User: The target is a nuclear transport factor 2 family protein from Bacillaceae, and the binder is a nanobody of 124 residues.

Target sequence: MSSNKTFFQQFNEAFAKGDINFIIEHVTEDIQWTMVGEPPIKGKVEFSKALETMANGETHELTISNIITDEHTVAVDGIFTMVSQSGDAKRYAFCDVYLLDTLENEKIKQMTSYVITLETNG

Starting nanobody: EVQLVESGGGLVRAGGSLRLSCAASLRSPSLEIFRMGWFRQDPGKEREFVAAIFANIDLSSYPDSVKGRFTISKDNARNAVYLQMNNLKPEDTAVYYCAVLAVDLGLGKLYDYWGQGTQVTVSS

Predicted complex (target, then binder):
């Protein structure tokens, strides 16, 4: 069943909006987050700290292209855009891969994020 | 351990510009900078997020109050972060703090380091 699509759409929108409380409710205590290119972050306390320094910006435009589920692994890819006051748009392609915990209400146990800068003007 | 040195604060008239700088010195080979940023605080108020950027990924963020007026940038060769502040307003008056979030490579744990702060005063 693809019952995860609504949740992962909401989860990624929460990331884009900086809704940290929603994000934290849905991860395990031992969550590991790896933003590829950076060292991994381990634990919910560390994850929350990282989110607070990262997600304090304004709501961004988010377009999800695919949500792919295979057992307890979910991949979400898409584009998000951050707009400066000068009108310049900074666009990023992303792919997040999630591993869900089977014992704790399918909370997210691992998150691996790939983020690639795209051109800022079109 | 990470030591931070801020500079570039001062007095400027409304509409003016300032550029803040922060240089980080890492004293432990097990630590890497994960994210660098700026916060500000008026006396008696809570510290406010201003800007942040990842060390290795070109991803920066800003609150609405400064978006489009402030730009964060980095120089990884110098372990430095910069805040270009344009079109300054009296409400931007505050002590500005450089902050570094460092990660322990083996443990995956994050450690906060804070500068001493630099005063920015914007007069009418």
């Amino acid at each position: 069943m693809s019952s995860n699509k609504t949740f992962f759409q909401q989860f990624n929108e929460a990331f884009a909006k900086g809704d940290i409380n929603f994000i934290i409710e849905h991860v395990t205590e031992d969550i590991q987050w790896t933003m590829v290119g950076e060292p991994p972050i381990k634990g919910k306390v560390e994850f929350s700290k990282a989110l607070e320094t990262m997600a304090n910006g304004e709501t961004h435009e988010l377009t999800i292209s695919n949500i792919i589920t295979d057992e307890h692994t979910v991949a979400v890819d898409g584009i998000f855009t951050m707009v400066s006051q000068s009108g310049d748009a900074k666009r990023y392609a992303f792919c997040d891969v999630y591993l869900l915990d089977t014992l704790e209400n399918e909370k997210i146990k691992q998150m691996t994020s790939y983020v690639i800068t795209l051109e800022t003007n079109g | 351990e990470v030591q931070l040195v801020e500079s570039g604060g001062g007095l400027v008239r409304a509409g003016g510009s300032l550029r803040l700088s922060c240089a980080a010195s890492l004293r432990s080979p097990s630590l890497e900078i994960f994210r660098m940023g700026w916060f500000r605080q008026d006396p008696g108020k809570e510290r406010e997020f201003v800007a942040a950027i990842f060390a290795n990924i070109d991803l920066s963020s800003y609150p609405d109050s400064v978006k489009g007026r402030f730009t964060i940038s980095k120089d990884n060769a110098r372990n430095a972060v910069y805040l270009q502040m344009n079109n300054l307003k009296p409400e931007d008056t505050a002590v500005y703090y450089c902050a570094v979030l460092a990660v322990d490579l083996g443990l995956g744990k994050l450690y906060d380091y804070w500068g001493q702060g630099t005063q920015v005063t914007v007069s009418s």

What is the site like?

Model: It spans helices, strands and loops, mixing hydrophobic side chains with acidic and basic ones. All structures and binding outcomes here come from computational predictions of the complex, not from measurement. Numbering is sequential along each chain and follows no antibody scheme. Each candidate is compared with the reference, meaning the best design so far.

User: What does D112Q, in CDR3, do to the starting design?

Model: Computed binding goes up. The starting nanobody has no reliable placement on the target, whereas this candidate settles with Q112 just grazing target T53. So faint a contact explains little, and removing the negative charge may be what helps. D112Q is carried forward.

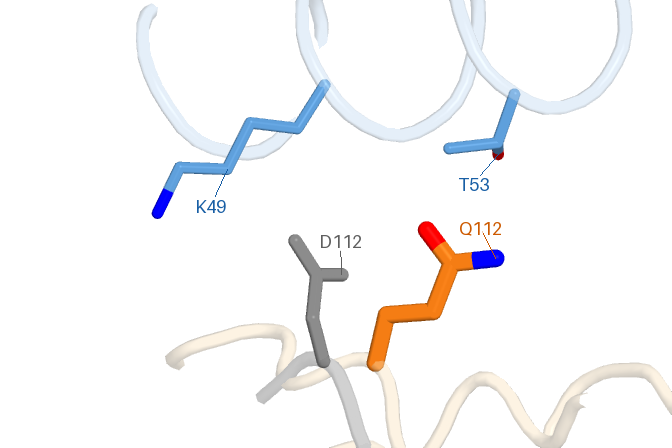
D112Q is shown with target K49 and T53, with the old side chain gray, the new one orange and target residues blue. Dashes in these pictures mark polar contacts in a single prediction; the text follows the consensus of the predictions, so the two can differ.

User: What about D58T, in CDR2?

Model: Computed binding drops sharply. In the reference, D58 forms a salt bridge with target K90 and backbone hydrogen bonds with target Y92 and T117. With threonine, the complex cannot be modelled with confidence. A neutral, branched side chain cannot make that salt bridge, which plausibly anchors the loop.

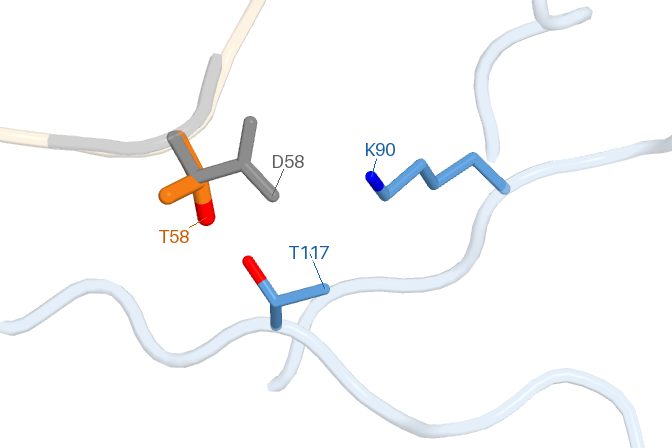
D58T is laid onto the earlier design's pose, with target K90 and T117.

User: And S60R, in the same loop?

Model: It lowers computed binding. S60 only brushes target M82 and Y92, while arginine brings a positive charge close to target K90. Repulsion probably outweighs the new packing of binder F49 on target G57 and binder K67 on target V83. Serine stays.

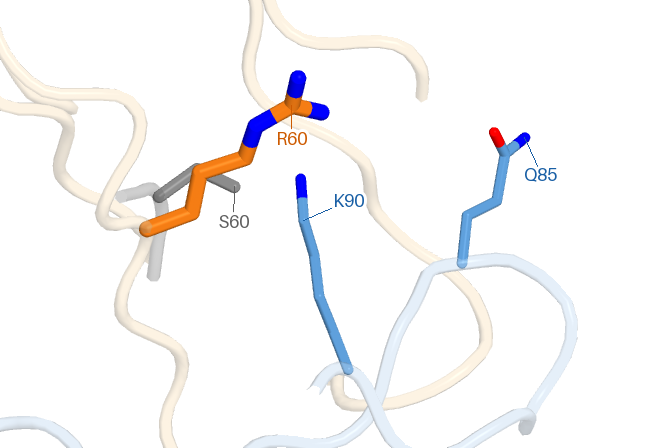
S60R is shown with target Q85 and K90.

User: How does D58Y/S60I fare?

Model: Computed binding falls a long way, and no dependable pose remains. Tyrosine removes the charge that pairs with target K90, while isoleucine adds bulk where serine makes little contact. Given D58T, losing the aspartate could be enough, though this candidate cannot separate the two substitutions.

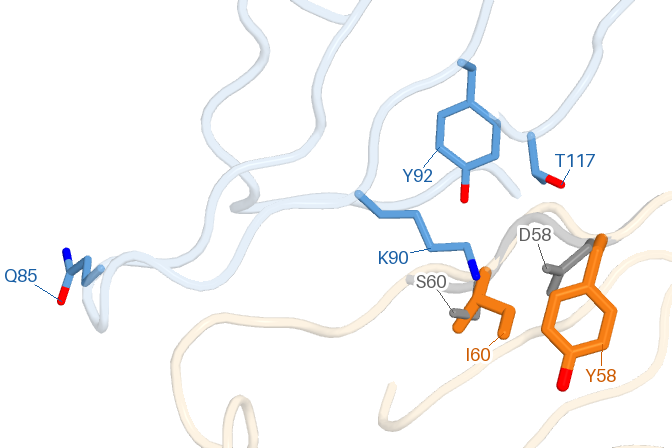
D58Y/S60I is shown with target Q85, K90, Y92 and T117.

User: What happens with G108D, in CDR3?

Model: Computed binding rises sharply. Glycine hardly reaches target K42 and E46, but aspartate lies against K42 and forms a salt bridge with it, the likely source of the gain. Elsewhere, binder S61 gains a hydrogen bond to target E58 and binder K67 meets target V83, while binder K109 and L110 lose packing on target E46 and K49, respectively. This candidate becomes the reference.

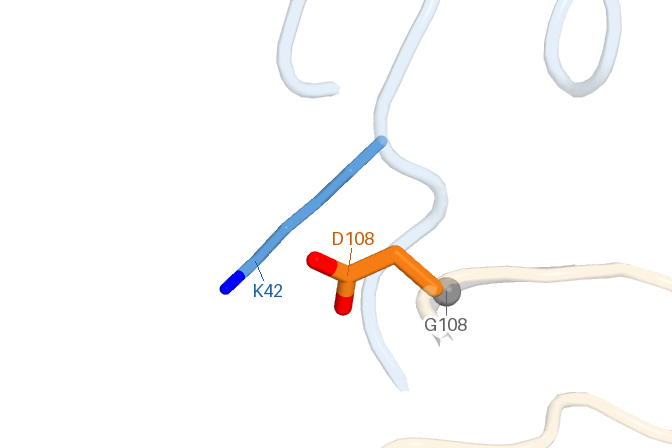
G108D is shown with target K42.

User: What does Q112W do?

Model: It sends computed binding far down. Glutamine sits lightly against target T53, and with tryptophan the nanobody has no convincing placement. The large, rigid ring may not fit beside this target helix, but there are no reliable contacts to confirm that.

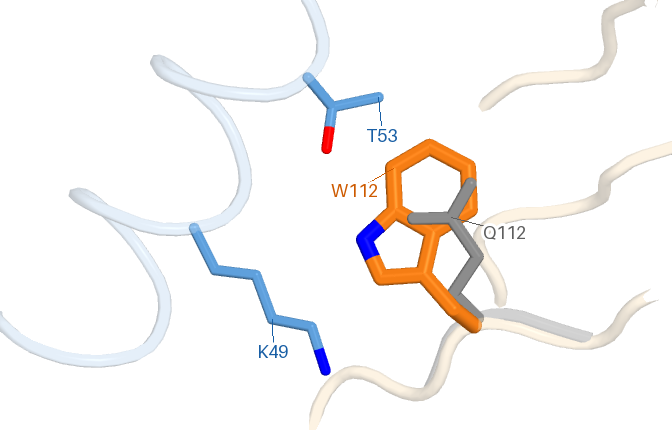
Q112W is overlaid on the earlier design's pose, with target K49 and T53.

User: How about F34L/L101I, in CDR1 and CDR3?

Model: Computed binding goes down. F34 rests against target W33, E38, P39 and I41, and the smaller leucine keeps only E38 and P39. Binder position 101 touches target T53 either way. Binder N56 also loses its hydrogen bonds to target G37 and E38, despite some added packing in CDR3. Those losses may explain the decline, but neither substitution is isolated.

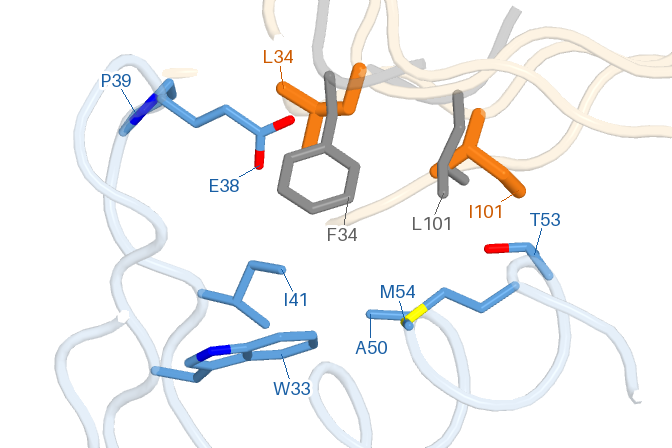
F34L/L101I is shown with target W33, E38, P39, I41, A50, T53 and M54.

User: And L110K, in CDR3?

Model: There is a large fall in computed binding. L110 nestles against target I41, E46 and A50, with backbone hydrogen bonds to target E46 and K49. The lysine candidate has no trustworthy pose. Although target E46 is acidic, I41 and A50 make this spot partly nonpolar, so burying a charge there is probably costly.

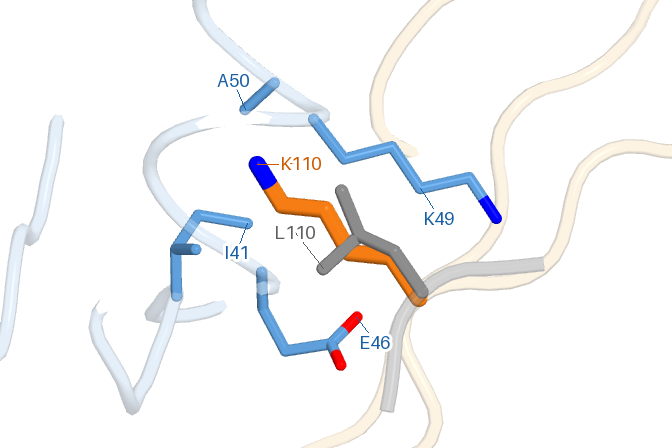
L110K is laid onto the earlier design's pose, with target I41, E46, K49 and A50.

User: What comes of R35Y/A102V, in CDR1 and CDR3?

Model: Computed binding increases. R35 hydrogen-bonds to the backbone of target T53 and touches target M54; tyrosine gives up that bond and packs against both residues. Binder position 102 has no steady target contact before or after. Binder F34, F49 and I57 gain packing on target M54, E58 and G37, respectively, while a few contacts lapse, including the bond from binder S61 to target E58. An aromatic face may suit this helix, though valine could contribute by shaping CDR3. Both substitutions enter the reference.

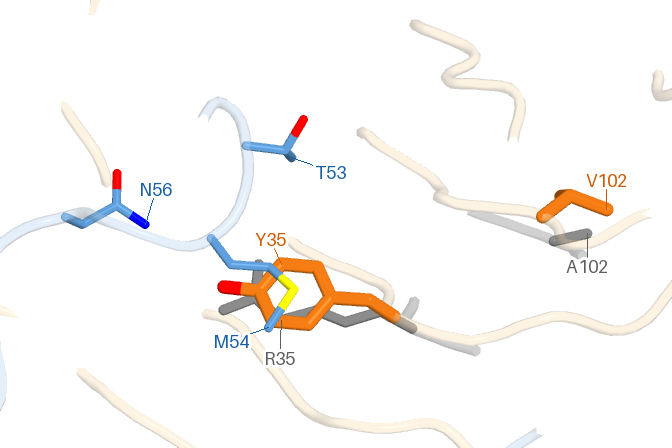
R35Y/A102V is shown with target T53, M54 and N56.

User: What about Q112L?

Model: Computed binding is essentially unchanged. In the current reference, Q112 hydrogen-bonds to target T53. Leucine merely skims it, and binder L101 loses packing on target A50 and M54. The hydrogen bond therefore seems dispensable, and a neutral side chain of moderate size may be enough. The reference keeps glutamine.

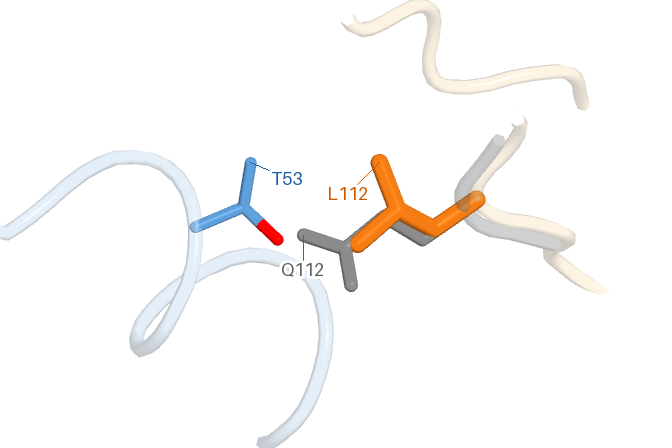
Q112L is shown with target T53.

User: How does L110H compare?

Model: Computed binding declines steeply. Leucine packs against target I41, E46, K49 and A50, whereas histidine packs only against I41, although it has backbone hydrogen bonds to E46 and K49. Binder D64 also comes near the like-charged target E58. Together with L110K, this suggests that the position depends on nonpolar packing.

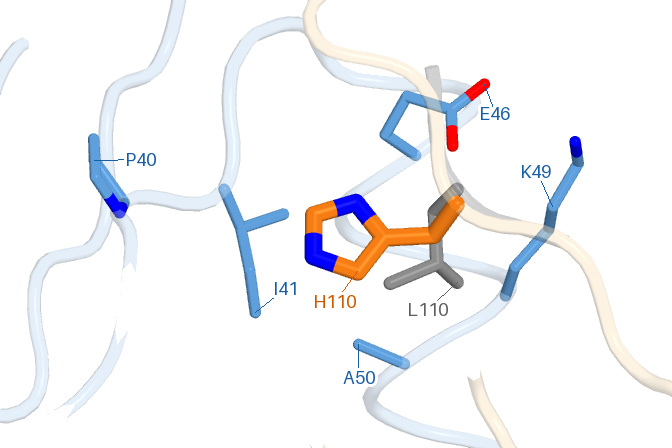
L110H is shown with target P40, I41, E46, K49 and A50.

User: And F34S/Y35W, side by side in CDR1?

Model: Computed binding holds about level, so the reference stands. Serine keeps only target P39 from the broad contacts of F34, and tryptophan covers target T53 and M54 as tyrosine does. The contacts do not explain why so much lost packing costs so little. Tryptophan may compensate, or F34 may matter less than its contacts imply.

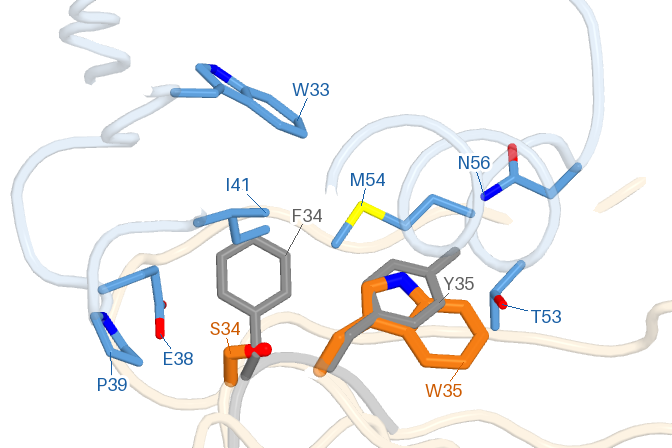
F34S/Y35W is shown with target W33, E38, P39, I41, T53, M54 and N56.

User: What does Y35N/D58E give?

Model: Much lower computed binding, with no reliable pose. Asparagine lacks the ring that lies on target T53 and M54. Glutamate keeps the charge of D58, but its extra length may upset the fit with target K90 and T117. Either substitution, or both, could be responsible.

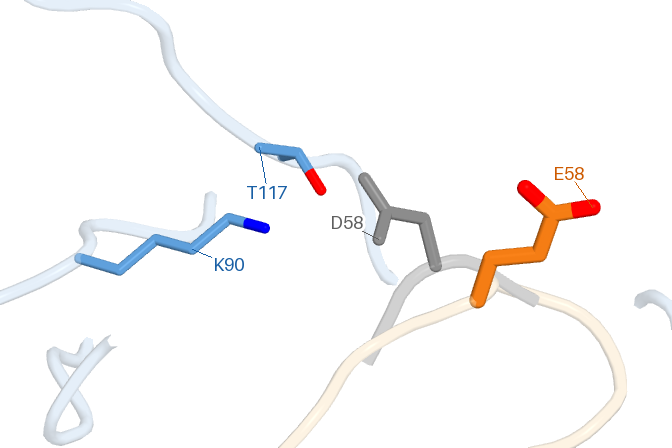
D58E is overlaid on the earlier design's pose, with target K90 and T117.

User: What about E32V/Y35R, both in CDR1?

Model: This pair takes computed binding down. Valine touches target P39 just as glutamate does. Arginine recovers its bond to the backbone of target T53, but the packing that binder F34, F49 and I57 gain with R35Y/A102V disappears. A new salt bridge from binder K67 to target E58 does not make up the difference. This supports a ring at binder position 35, although E32V may share the cost.

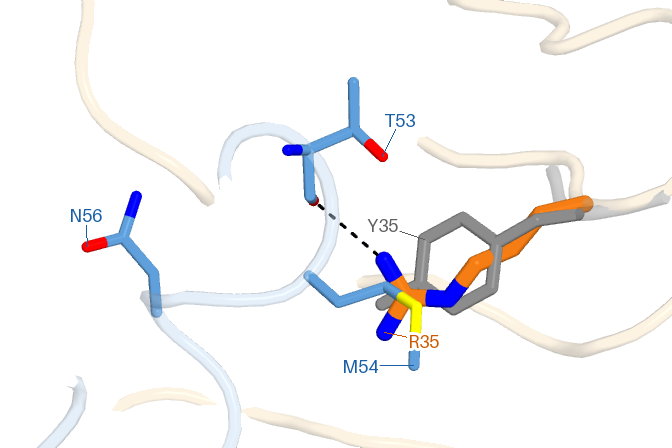
Y35R is shown with target T53, M54 and N56.

User: What happens with D108G?

Model: Computed binding plunges. Glycine removes the side chain that pairs with target K42, and the nanobody's placement becomes uncertain. This reinforces the case for that salt bridge, though the contacts do not explain why an earlier reference holds a pose with glycine here.

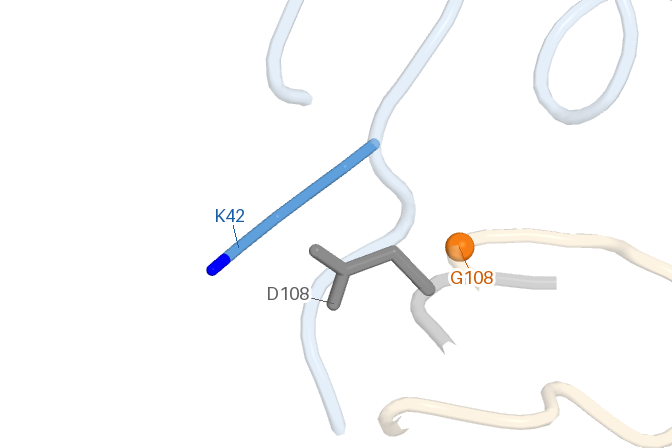
D108G is laid onto the earlier design's pose, with target K42.

User: And D58S?

Model: Computed binding goes down by a wide margin. D58 pairs with target K90 and hydrogen-bonds to target T117, while the serine candidate finds no convincing pose. Since serine is small and polar, crowding is an unlikely cause, and the missing carboxylate is the simpler explanation.

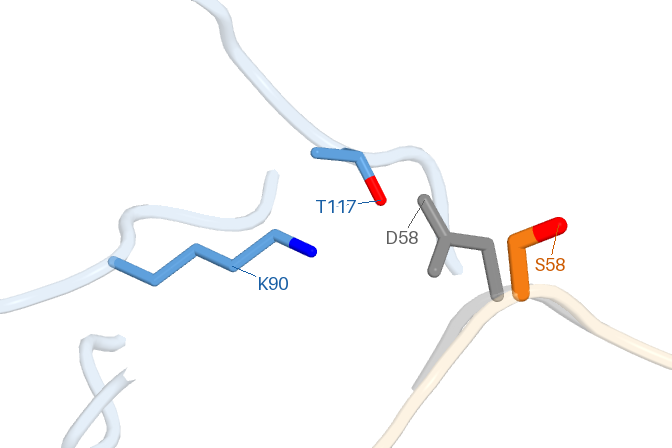
D58S is overlaid on the earlier design's pose, with target K90 and T117.

User: How does N56Y, in the binder's CDR2, turn out?

Model: Computed binding decreases. The asparagine hydrogen-bonds to the backbone of target G37 and to target E38. Tyrosine lies against target G37, E38 and P39, but retains only the backbone bond to E38. Broader packing apparently cannot replace well-placed polar contacts on this target loop.

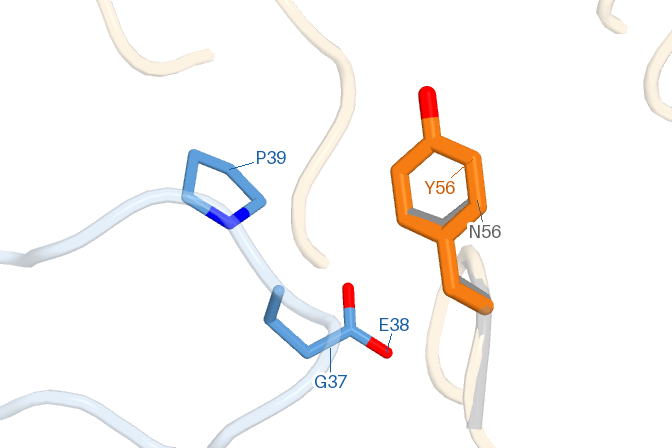
Binder N56Y is shown with target G37, E38 and P39.

User: What about L59V/S60V, also in CDR2?

Model: Computed binding is lower. L59 reaches target F80 and Y92, while the shorter valine reaches only Y92. Binder position 60 stays in marginal contact, and binder D58 loses its salt bridge with target K90. Reduced packing and a shifted loop are plausible causes, but the two substitutions cannot be told apart.

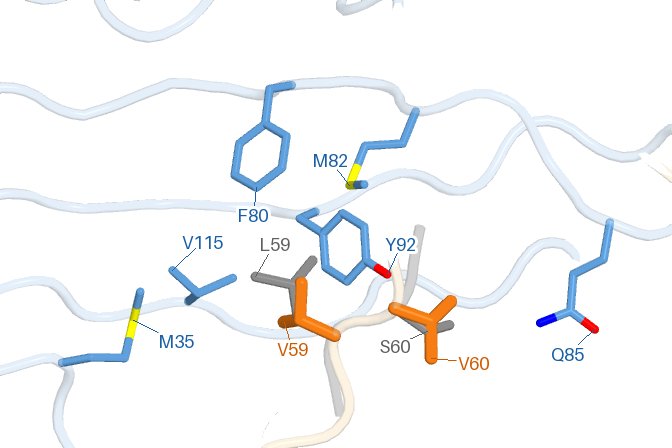
L59V/S60V is shown with target M35, F80, M82, Q85, Y92 and V115.

User: Which design is best overall?

Model: It is the reference carrying R35Y/A102V/G108D/D112Q. Its computed binding is far above that of the start, and its interface is predicted with confidence.

Final nanobody: EVQLVESGGGLVRAGGSLRLSCAASLRSPSLEIFYMGWFRQDPGKEREFVAAIFANIDLSSYPDSVKGRFTISKDNARNAVYLQMNNLKPEDTAVYYCAVLVVDLGLDKLYQYWGQGTQVTVSS

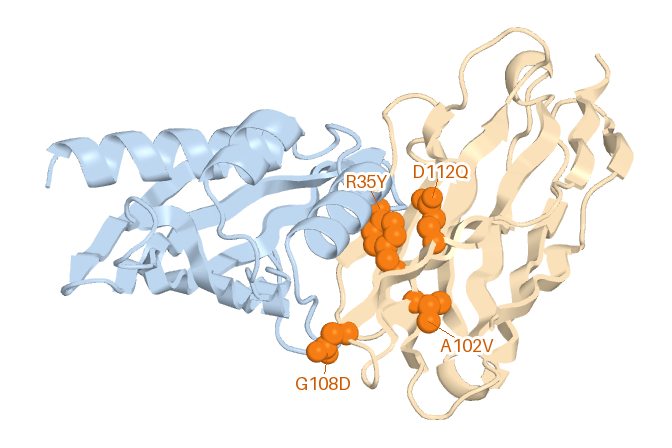
The whole final complex is shown with the target pale blue, the binder pale orange and side chains that differ from the start as orange spheres.

User: So what does this target want from a binder?

Model: The predictions favor aspartates facing the target's lysines, with binder D58 at target K90 and binder D108 at target K42. They also favor a nonpolar leucine at binder position 110, against target I41 and A50. Single substitutions support all three, as well as a hydrogen-bonding asparagine at binder position 56 for target G37 and E38. Binder position 112, beside target T53, does best with a neutral, medium-sized residue such as glutamine or leucine.

With less certainty, because the evidence comes from pairs, they favor an aromatic ring at binder position 35 over target T53 and M54, and leucine's reach at binder position 59 toward target F80 and Y92. Binder F34 packs widely but may be replaceable.

For computed binding, the changes to avoid are removing either aspartate, putting a charged or polar residue at binder position 110, placing aspartate or tryptophan at binder position 112, bringing positive charge near target K90, and trading the hydrogen bonds of binder N56 for bulk.